Target, a BRCT domain-containing protein: MDAPLLPRLRSTHSEEWARRREPCPHPNPGRWEPGSPLVQGMRVAFSGDTSVERELLEDRAHAAGLHVASSVSRQTSLLVTNYPSARTGKVRRALELGTPVIDEEGFTRLLRAVAPATGD

Starting antibody Fv, numbered sequentially along each chain: VH: QVQLVQSGAEVKKPGASVKVSCKGSGYTFADRWIHWVRQAPGQRLEWIGEIFPKQSTTKYNQKFKGRVTLTVDISASTAYMELSSLRSEDTAVYYCARPIVGNDDIFFIDIWGQGTLVTVSS VL: DVVMTQSPLSLPVTPGEPASISCRSSQSYSKGDPGNPVNWYLQKPGQSPQLLIYGASNRASGVPDRFSGSGSGTDFTLKISRVEAEDVGVYYCMQNDADSDTFGQGTKVEIK

Predicted structure:
Amino acid sequence: MDAPLLPRLRSTHSEEWARRREPCPHPNPGRWEPGSPLVQGMRVAFSGDTSVERELLEDRAHAAGLHVASSVSRQTSLLVTNYPSARTGKVRRALELGTPVIDEEGFTRLLRAVAPATGD
Amino acid sequence: QVQLVQSGAEVKKPGASVKVSCKGSGYTFADRWIHWVRQAPGQRLEWIGEIFPKQSTTKYNQKFKGRVTLTVDISASTAYMELSSLRSEDTAVYYCARPIVGNDDIFFIDIWGQGTLVTVSS
Amino acid sequence: DVVMTQSPLSLPVTPGEPASISCRSSQSYSKGDPGNPVNWYLQKPGQSPQLLIYGASNRASGVPDRFSGSGSGTDFTLKISRVEAEDVGVYYCMQNDADSDTFGQGTKVEIK
């Protein structure tokens, strides 16, 4: 639409754009409890293919106030995967740690109403 | 120290079954996958399947077409591999192995059992 | 299933000299889609396999720095900068993807 946007288009190269998320400002509230809303500050990891592009889904999570984690650790609030039986390190680690797992469709529903961060 | 200790060598006739045990120690047995791998004489290592003890979640190499069954006894910290309808080409050393998850969504086997020779002779 | 093809299958070496073992996968492990799930094992005579390299290039704990791994895509290499007598045995590359573990044929390293 607007010609002044061309310099920003160069800076939004798909890889740079996907990787230039600001740090999550909310403290981690812990594990997601299945059946509850997501809460700002929760750490979400993704494993396996998604129906929308992964980077877009990650950007939606970040915009909603979540932290996108690159791995599954004790600090990870939930794992999003359409392949909960896959032989991936993230799925295996989630099984080992008891990390809650949800599919993309369920995660997308929860993103509509992420609860605000709790105070200290 | 983390160890996987397997049952002793077996000699079987074609058509029989064999059940190999693998006892894990030095770690929380229920919390780690166990892989099973075999090596026939002069052949490459061949993955048989894997089991997650806490949930008894299994995955098998399709080559074995339901001849293999993986089970665990968590209270004994022991995994079992049973192979049925044995053929002479099943003669091999059978290993149990424990993988770990590395950083970048990769897992790899870090500990192997000592191996169990199964001989199938006609 | 992914096929891992090693070369050479037999590698006689003189102690103190370098050795190099190649492994080619039938699947490409491209950037941005789980790292390089290619690992290297040594099976010494009469022993179980032991881990040398994981994730194509990471040396396992306790493995001497004369061992190094590299590669990407379909081509992976294990190098030994100076072979020692205790390095004899069969070397295997291995991959673990979403479906299976698969191993190369093995490369037998011997002192000549």

All structures and binding outcomes here are computed predictions, not measurements.

## Mutant 1

Q: What does heavy-chain Glu50Arg + Asn103Gln do to the starting design, the first parent?

A: Predicted affinity falls sharply. Heavy-chain Glu50 forms salt bridges with target Arg87 and Arg92, while heavy-chain Asn103 has no steady contact. The mutant cannot be placed reliably on the target. A positive charge facing those arginines is the likely cause, though the edits are not tested separately. The parent stays.

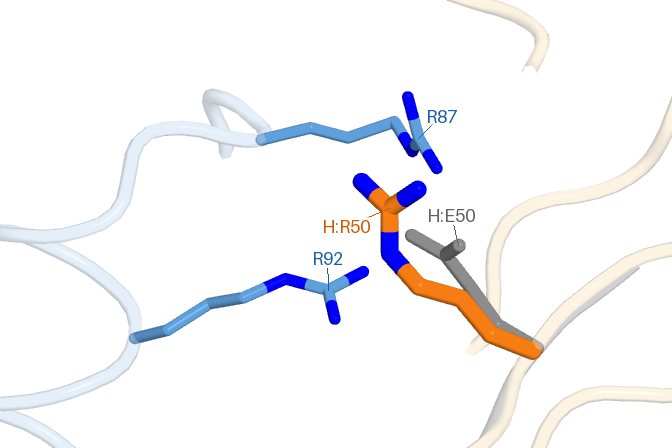
Heavy-chain Glu50Arg is overlaid on the parent's pose near target Arg87 and Arg92, with the old side chain gray, the new one orange and target residues blue. Each close-up shows one of several predicted models, with close polar atoms joined by dashes; the discussion ignores those that don't recur across predictions.

## Mutant 2

Q: How does heavy-chain Phe52Trp + light-chain Asp97Ile fare?

A: It is expected to be a much weaker binder and is dropped. In the parent, heavy-chain Phe52 rests against target Leu95 and Glu96, and light-chain Asp97 makes a backbone hydrogen bond to target Arg87. The larger ring may crowd the target helix, but without a dependable model of the complex, either edit could be responsible.

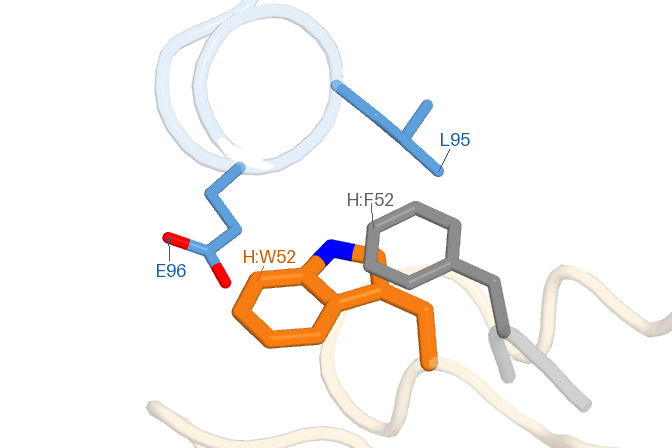
Heavy-chain Phe52Trp is shown beside target Leu95 and Glu96.

## Mutant 3

Q: What follows from heavy-chain Gln55Trp + Val101Thr?

A: The pair is predicted to weaken binding greatly, so the parent stays. Heavy-chain Gln55 only grazes target Leu95, and heavy-chain Val101 lies against target Gly89. The mutant's binding mode is uncertain. Added bulk at 55 or a polar hydroxyl at 101 may fit poorly.

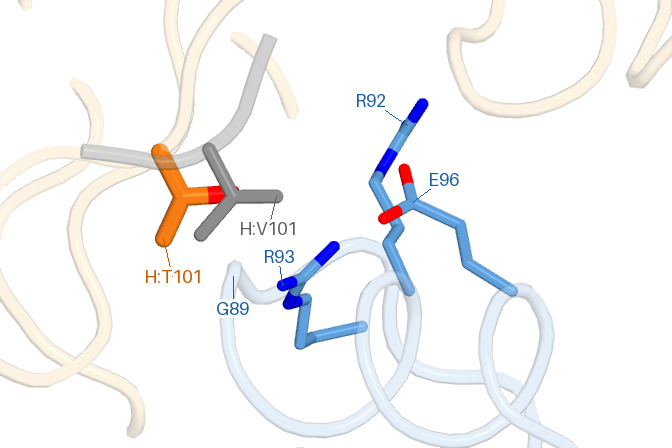
Heavy-chain Val101Thr is shown with target Gly89, Arg92, Arg93 and Glu96.

## Mutant 4

Q: What is the effect of heavy-chain Gly102Asp + Asp105Asn?

A: Predicted affinity rises, and this becomes the parent. Heavy-chain Asp105 touches only target Lys90, whereas Asn105 nestles against target Ser71, Val72, Gly89 and Lys90 and hydrogen-bonds to the Val72 backbone. An amide can donate a hydrogen bond where a carboxylate cannot, which may explain the gain. Heavy-chain position 102 has no steady contact before or after, but could contribute indirectly. The gain comes despite heavy-chain His35 losing its hydrogen bond to target Arg92 and heavy-chain Phe107 leaving target Arg87.

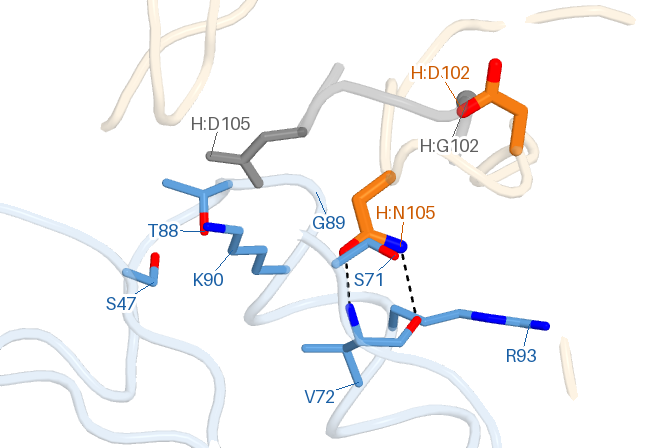
Heavy-chain Gly102Asp + Asp105Asn is shown with target residues including Ser71, Val72, Gly89 and Lys90.

## Mutant 5

Q: How does heavy-chain Phe107Tyr compare with the parent?

A: Predicted affinity is about the same, and the edit is not kept. Both rings lie against target Arg92, and tyrosine adds a hydrogen bond to it. That bond may only repay the cost of taking the hydroxyl out of water.

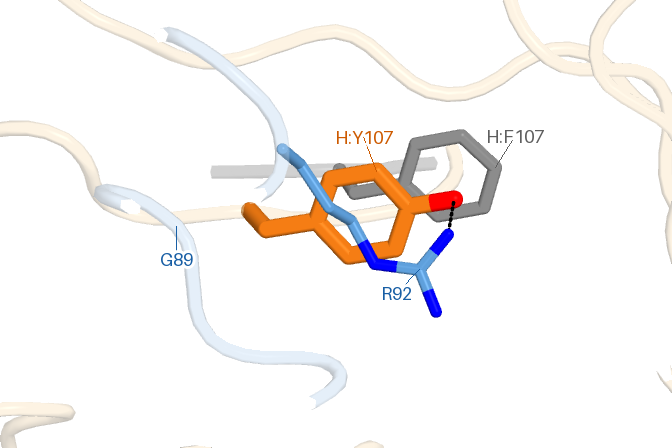
Heavy-chain Phe107Tyr is shown beside target Gly89 and Arg92.

## Mutant 6

Q: What does light-chain Asp97Leu do?

A: It is predicted to strengthen binding and is carried forward. The position trades a backbone hydrogen bond to target Arg87 for packing against target Thr88. Light-chain Ala98 gains a backbone hydrogen bond to Arg87 as light-chain Ser100 loses its own, and light-chain Asp33 parts from target Lys90. Leucine plausibly suits the nonpolar part of Thr88. This casts suspicion on heavy-chain Phe52Trp in mutant 2, although isoleucine and leucine differ in shape.

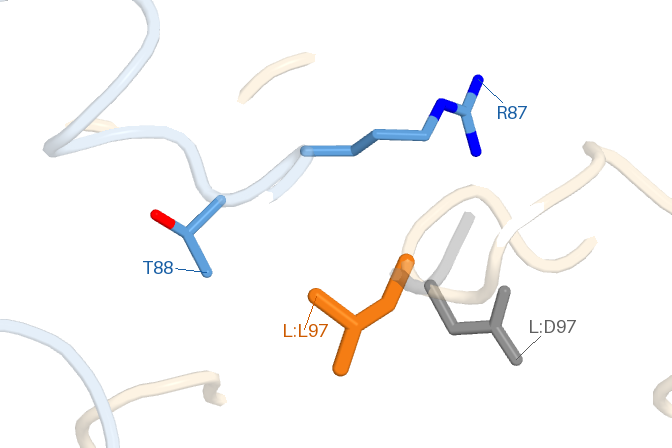
Light-chain Asp97Leu is shown with target Arg87 and Thr88.

## Mutant 7

Q: What comes of heavy-chain Thr57Ser + Phe107Tyr?

A: Binding is predicted to be essentially unchanged, so the parent stays. Neither residue at heavy-chain 57 steadily touches the target. Heavy-chain Tyr107 again hydrogen-bonds to target Arg92, and light-chain Asp33 regains contact with target Lys90. Extra contacts need not raise predicted affinity.

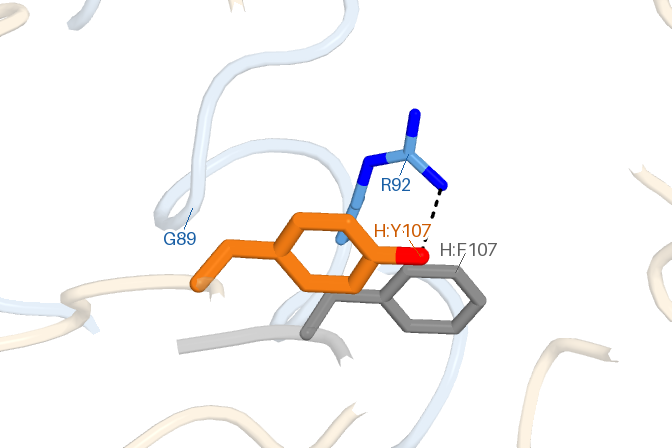
Heavy-chain Phe107Tyr is drawn with target Gly89 and Arg92.

## Mutant 8

Q: How does heavy-chain Val101Trp + Asn105Val fare?

A: It is predicted to diminish binding severely and is discarded. In this parent, heavy-chain Val101 touches target Arg93, while heavy-chain Asn105 holds the backbone of target Val72. No trustworthy arrangement emerges for the mutant. Valine cannot supply the amide's hydrogen bond, and tryptophan may be too large beside the helix.

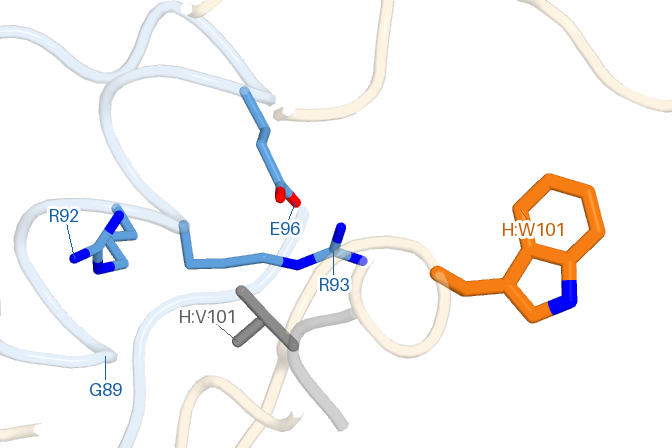
Heavy-chain Val101Trp is overlaid on the parent's pose near target Gly89, Arg92, Arg93 and Glu96.

## Mutant 9

Q: What happens with heavy-chain Asn105Phe alone?

A: Predicted affinity falls steeply, and the parent stays. The mutant has no reliable bound structure, but the single edit shows that this position matters. Phenylalanine's side chain cannot hydrogen-bond to target Val72, and probably fits poorly where asparagine meets target Ser71, Gly89 and Lys90.

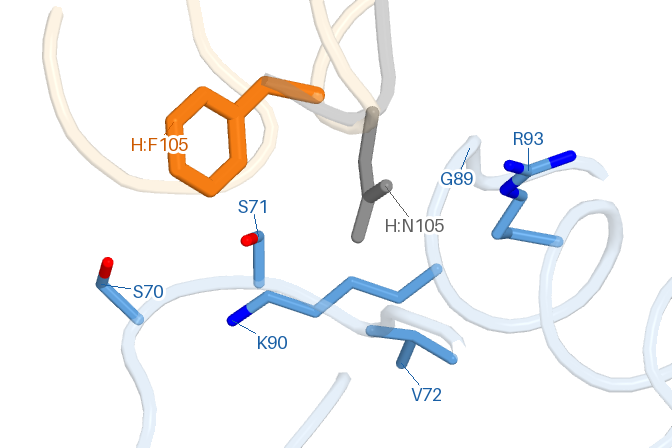
Heavy-chain Asn105Phe is overlaid on the parent's pose among target residues including Ser71, Val72, Gly89 and Lys90.

## Mutant 10

Q: What is the effect of heavy-chain Pro99Gly + Ile100Ser?

A: The mutant is expected to be a stronger binder and becomes the parent. Neither position steadily touches the target before or after, so their own contacts do not explain the result. Elsewhere, heavy-chain Trp33 settles against target Arg92, heavy-chain Lys54 hydrogen-bonds to the backbone of target Glu96, and heavy-chain Arg32 no longer sits near the like charge of target Arg93. A more flexible CDR-H3 loop may let its neighbors seat better.

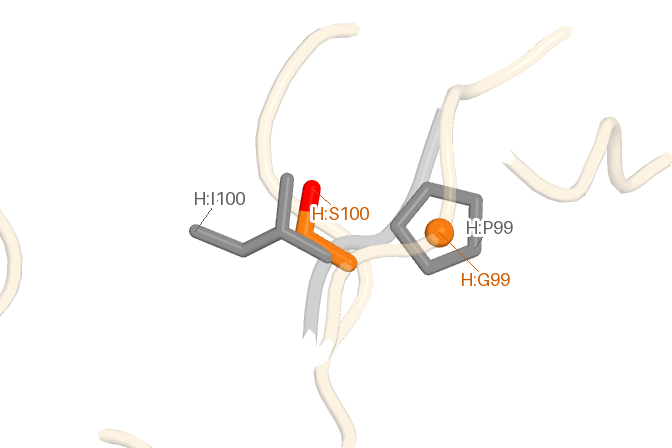
Heavy-chain Pro99Gly + Ile100Ser is shown with no target residue close enough to draw.

## Mutant 11

Q: What follows from heavy-chain Asn103Asp + light-chain Ala98Pro?

A: The pair is predicted to boost binding, and both edits are kept. Heavy-chain Asn103 only brushes target Ser71 and Arg93, whereas Asp103 forms a salt bridge with Arg93. Light-chain Pro98 gives up alanine's backbone hydrogen bond to target Arg87, but light-chain Asn96 now makes one, and light-chain Leu97 also leans on that arginine. Heavy-chain Val101 gains contact with target Arg92. Charge pairing and a reshaped CDR-L3 may both contribute.

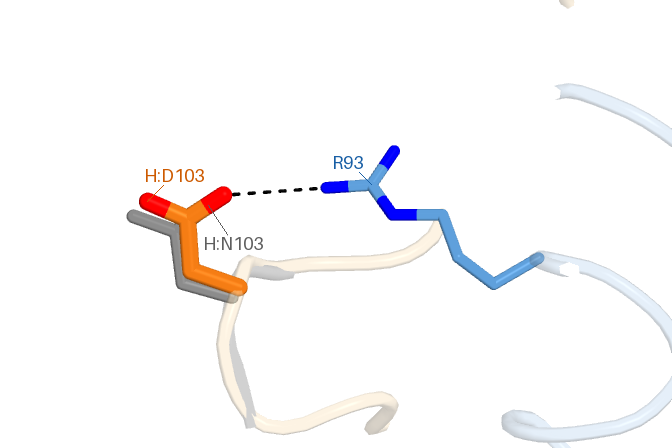
Heavy-chain Asn103Asp is shown beside target Arg93.

## Mutant 12

Q: How does heavy-chain Arg32Lys compare with the parent?

A: Predicted affinity holds roughly level, and the edit is not kept. Heavy-chain Arg32 has no steady contact here, while Lys32 forms a salt bridge with target Glu96. Heavy-chain Asn105 gains contact with target Arg93, and heavy-chain Val101 loses target Gly89. These changes may cancel, or the bridge may be worth little in competition with water.

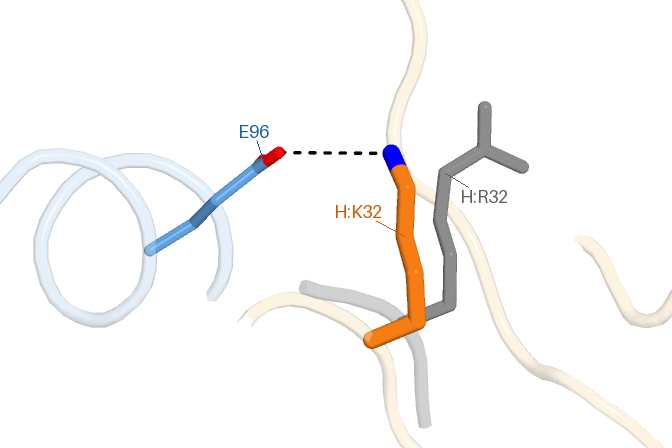
Heavy-chain Arg32Lys is shown beside target Glu96.

## Mutant 13

Q: What does heavy-chain Trp33Phe + Asn105Gly do?

A: It is predicted to weaken binding greatly, so the parent stays. Heavy-chain Phe33 keeps tryptophan's contacts with target Arg92 and Leu95. Heavy-chain Gly105, however, loses target Ser71 and Val72, hydrogen bond included, and only skims Gly89 and Lys90. Heavy-chain Lys54 and light-chain Asp33 also lose hydrogen bonds to the target backbone, and new contacts elsewhere do not compensate. The missing amide looks the likelier cause, though the smaller ring may contribute.

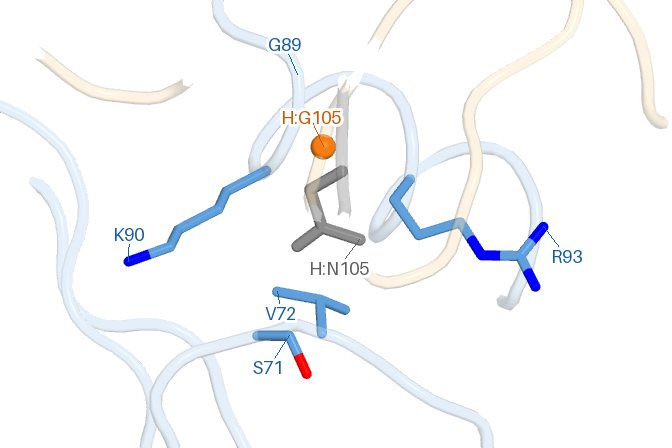
Heavy-chain Asn105Gly is shown with target Ser71, Val72, Gly89, Lys90 and Arg93.

## Mutant 14

Q: What comes of heavy-chain Val101Tyr + Asn105Tyr?

A: A far weaker binder is expected, and neither edit is kept. Heavy-chain Tyr101 retains target Gly89 and Arg92 and adds a hydrogen bond to Glu96. Heavy-chain Tyr105 touches target Ser71, Gly89 and Arg93 but loses the Val72 bond. The antibody shifts: light-chain Asp33 gains a salt bridge with target Lys90, while heavy-chain Phe52 and Lys54 lose their holds on target Leu95 and Glu96, respectively. The bulky rings probably push it out of position.

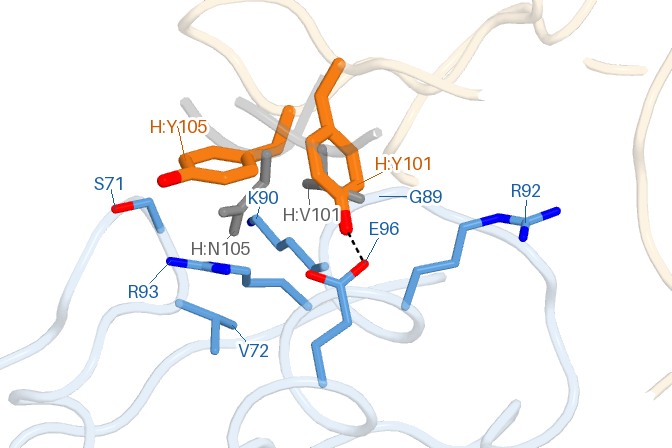
Heavy-chain Val101Tyr + Asn105Tyr is shown with target residues including Ser71, Val72, Gly89, Arg92, Arg93 and Glu96.

## Mutant 15

Q: How does heavy-chain Glu50Gln + light-chain Asp33Ala fare?

A: Predicted affinity falls far below the parent's, and the mutant is dropped. Heavy-chain Glu50 pairs with target Arg87 and Arg92, while light-chain Asp33 pairs with target Arg54 and hydrogen-bonds to the backbone of target Gly48. With both acids gone, no convincing complex is predicted. Lost charge pairing is the likely reason, but each edit's share is unknown.

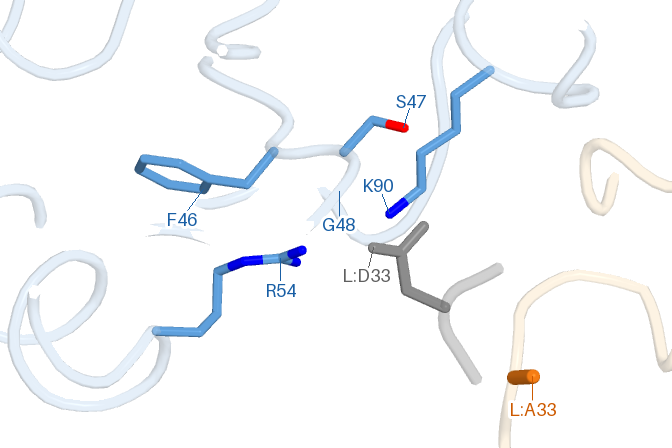
Light-chain Asp33Ala is overlaid on the parent's pose near target Phe46, Ser47, Gly48, Arg54 and Lys90.

## What the predictions favor

The best design is mutant 11, which is expected to be a much stronger binder than the start. It carries heavy-chain Pro99Gly + Ile100Ser + Gly102Asp + Asn103Asp + Asp105Asn and light-chain Asp97Leu + Ala98Pro.

Final sequence: VH: QVQLVQSGAEVKKPGASVKVSCKGSGYTFADRWIHWVRQAPGQRLEWIGEIFPKQSTTKYNQKFKGRVTLTVDISASTAYMELSSLRSEDTAVYYCARGSVDDDNIFFIDIWGQGTLVTVSS VL: DVVMTQSPLSLPVTPGEPASISCRSSQSYSKGDPGNPVNWYLQKPGQSPQLLIYGASNRASGVPDRFSGSGSGTDFTLKISRVEAEDVGVYYCMQNLPDSDTFGQGTKVEIK

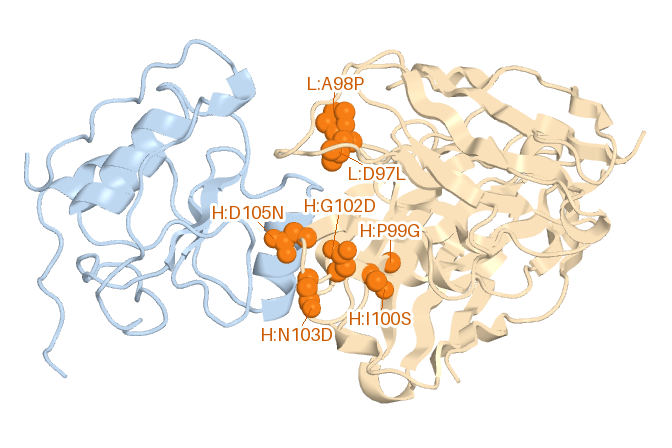
The final complex shows the target in pale blue and the binder in pale orange, with side chains that differ from the start as orange spheres.

The predictions favor acids facing this target's arginines: heavy-chain Glu50 for Arg87 and Arg92, heavy-chain Asp103 for Arg93, light-chain Asp101 for Arg87 and light-chain Asp33 for Arg54. The CDR-L3 backbone also holds target Arg87. At heavy-chain 105, however, they favor asparagine, a compact neutral amide that reaches the backbone of target Val72.

Packing comes from aromatic heavy-chain Trp33, Phe52 and Phe107 and the small Val101 along the target helix from Gly89 to Glu96, and from light-chain Leu97 against target Arg87 and Thr88. Small residues at heavy-chain 99 and 100 are favored as a pair, perhaps through loop shape.

The predictions argue against a hydrophobic residue, a large ring or glycine at heavy-chain 105. With less certainty, because those edits come in pairs, they also argue against removing or reversing the arginine-facing acids and adding bulk at heavy-chain 52, 55 or 101.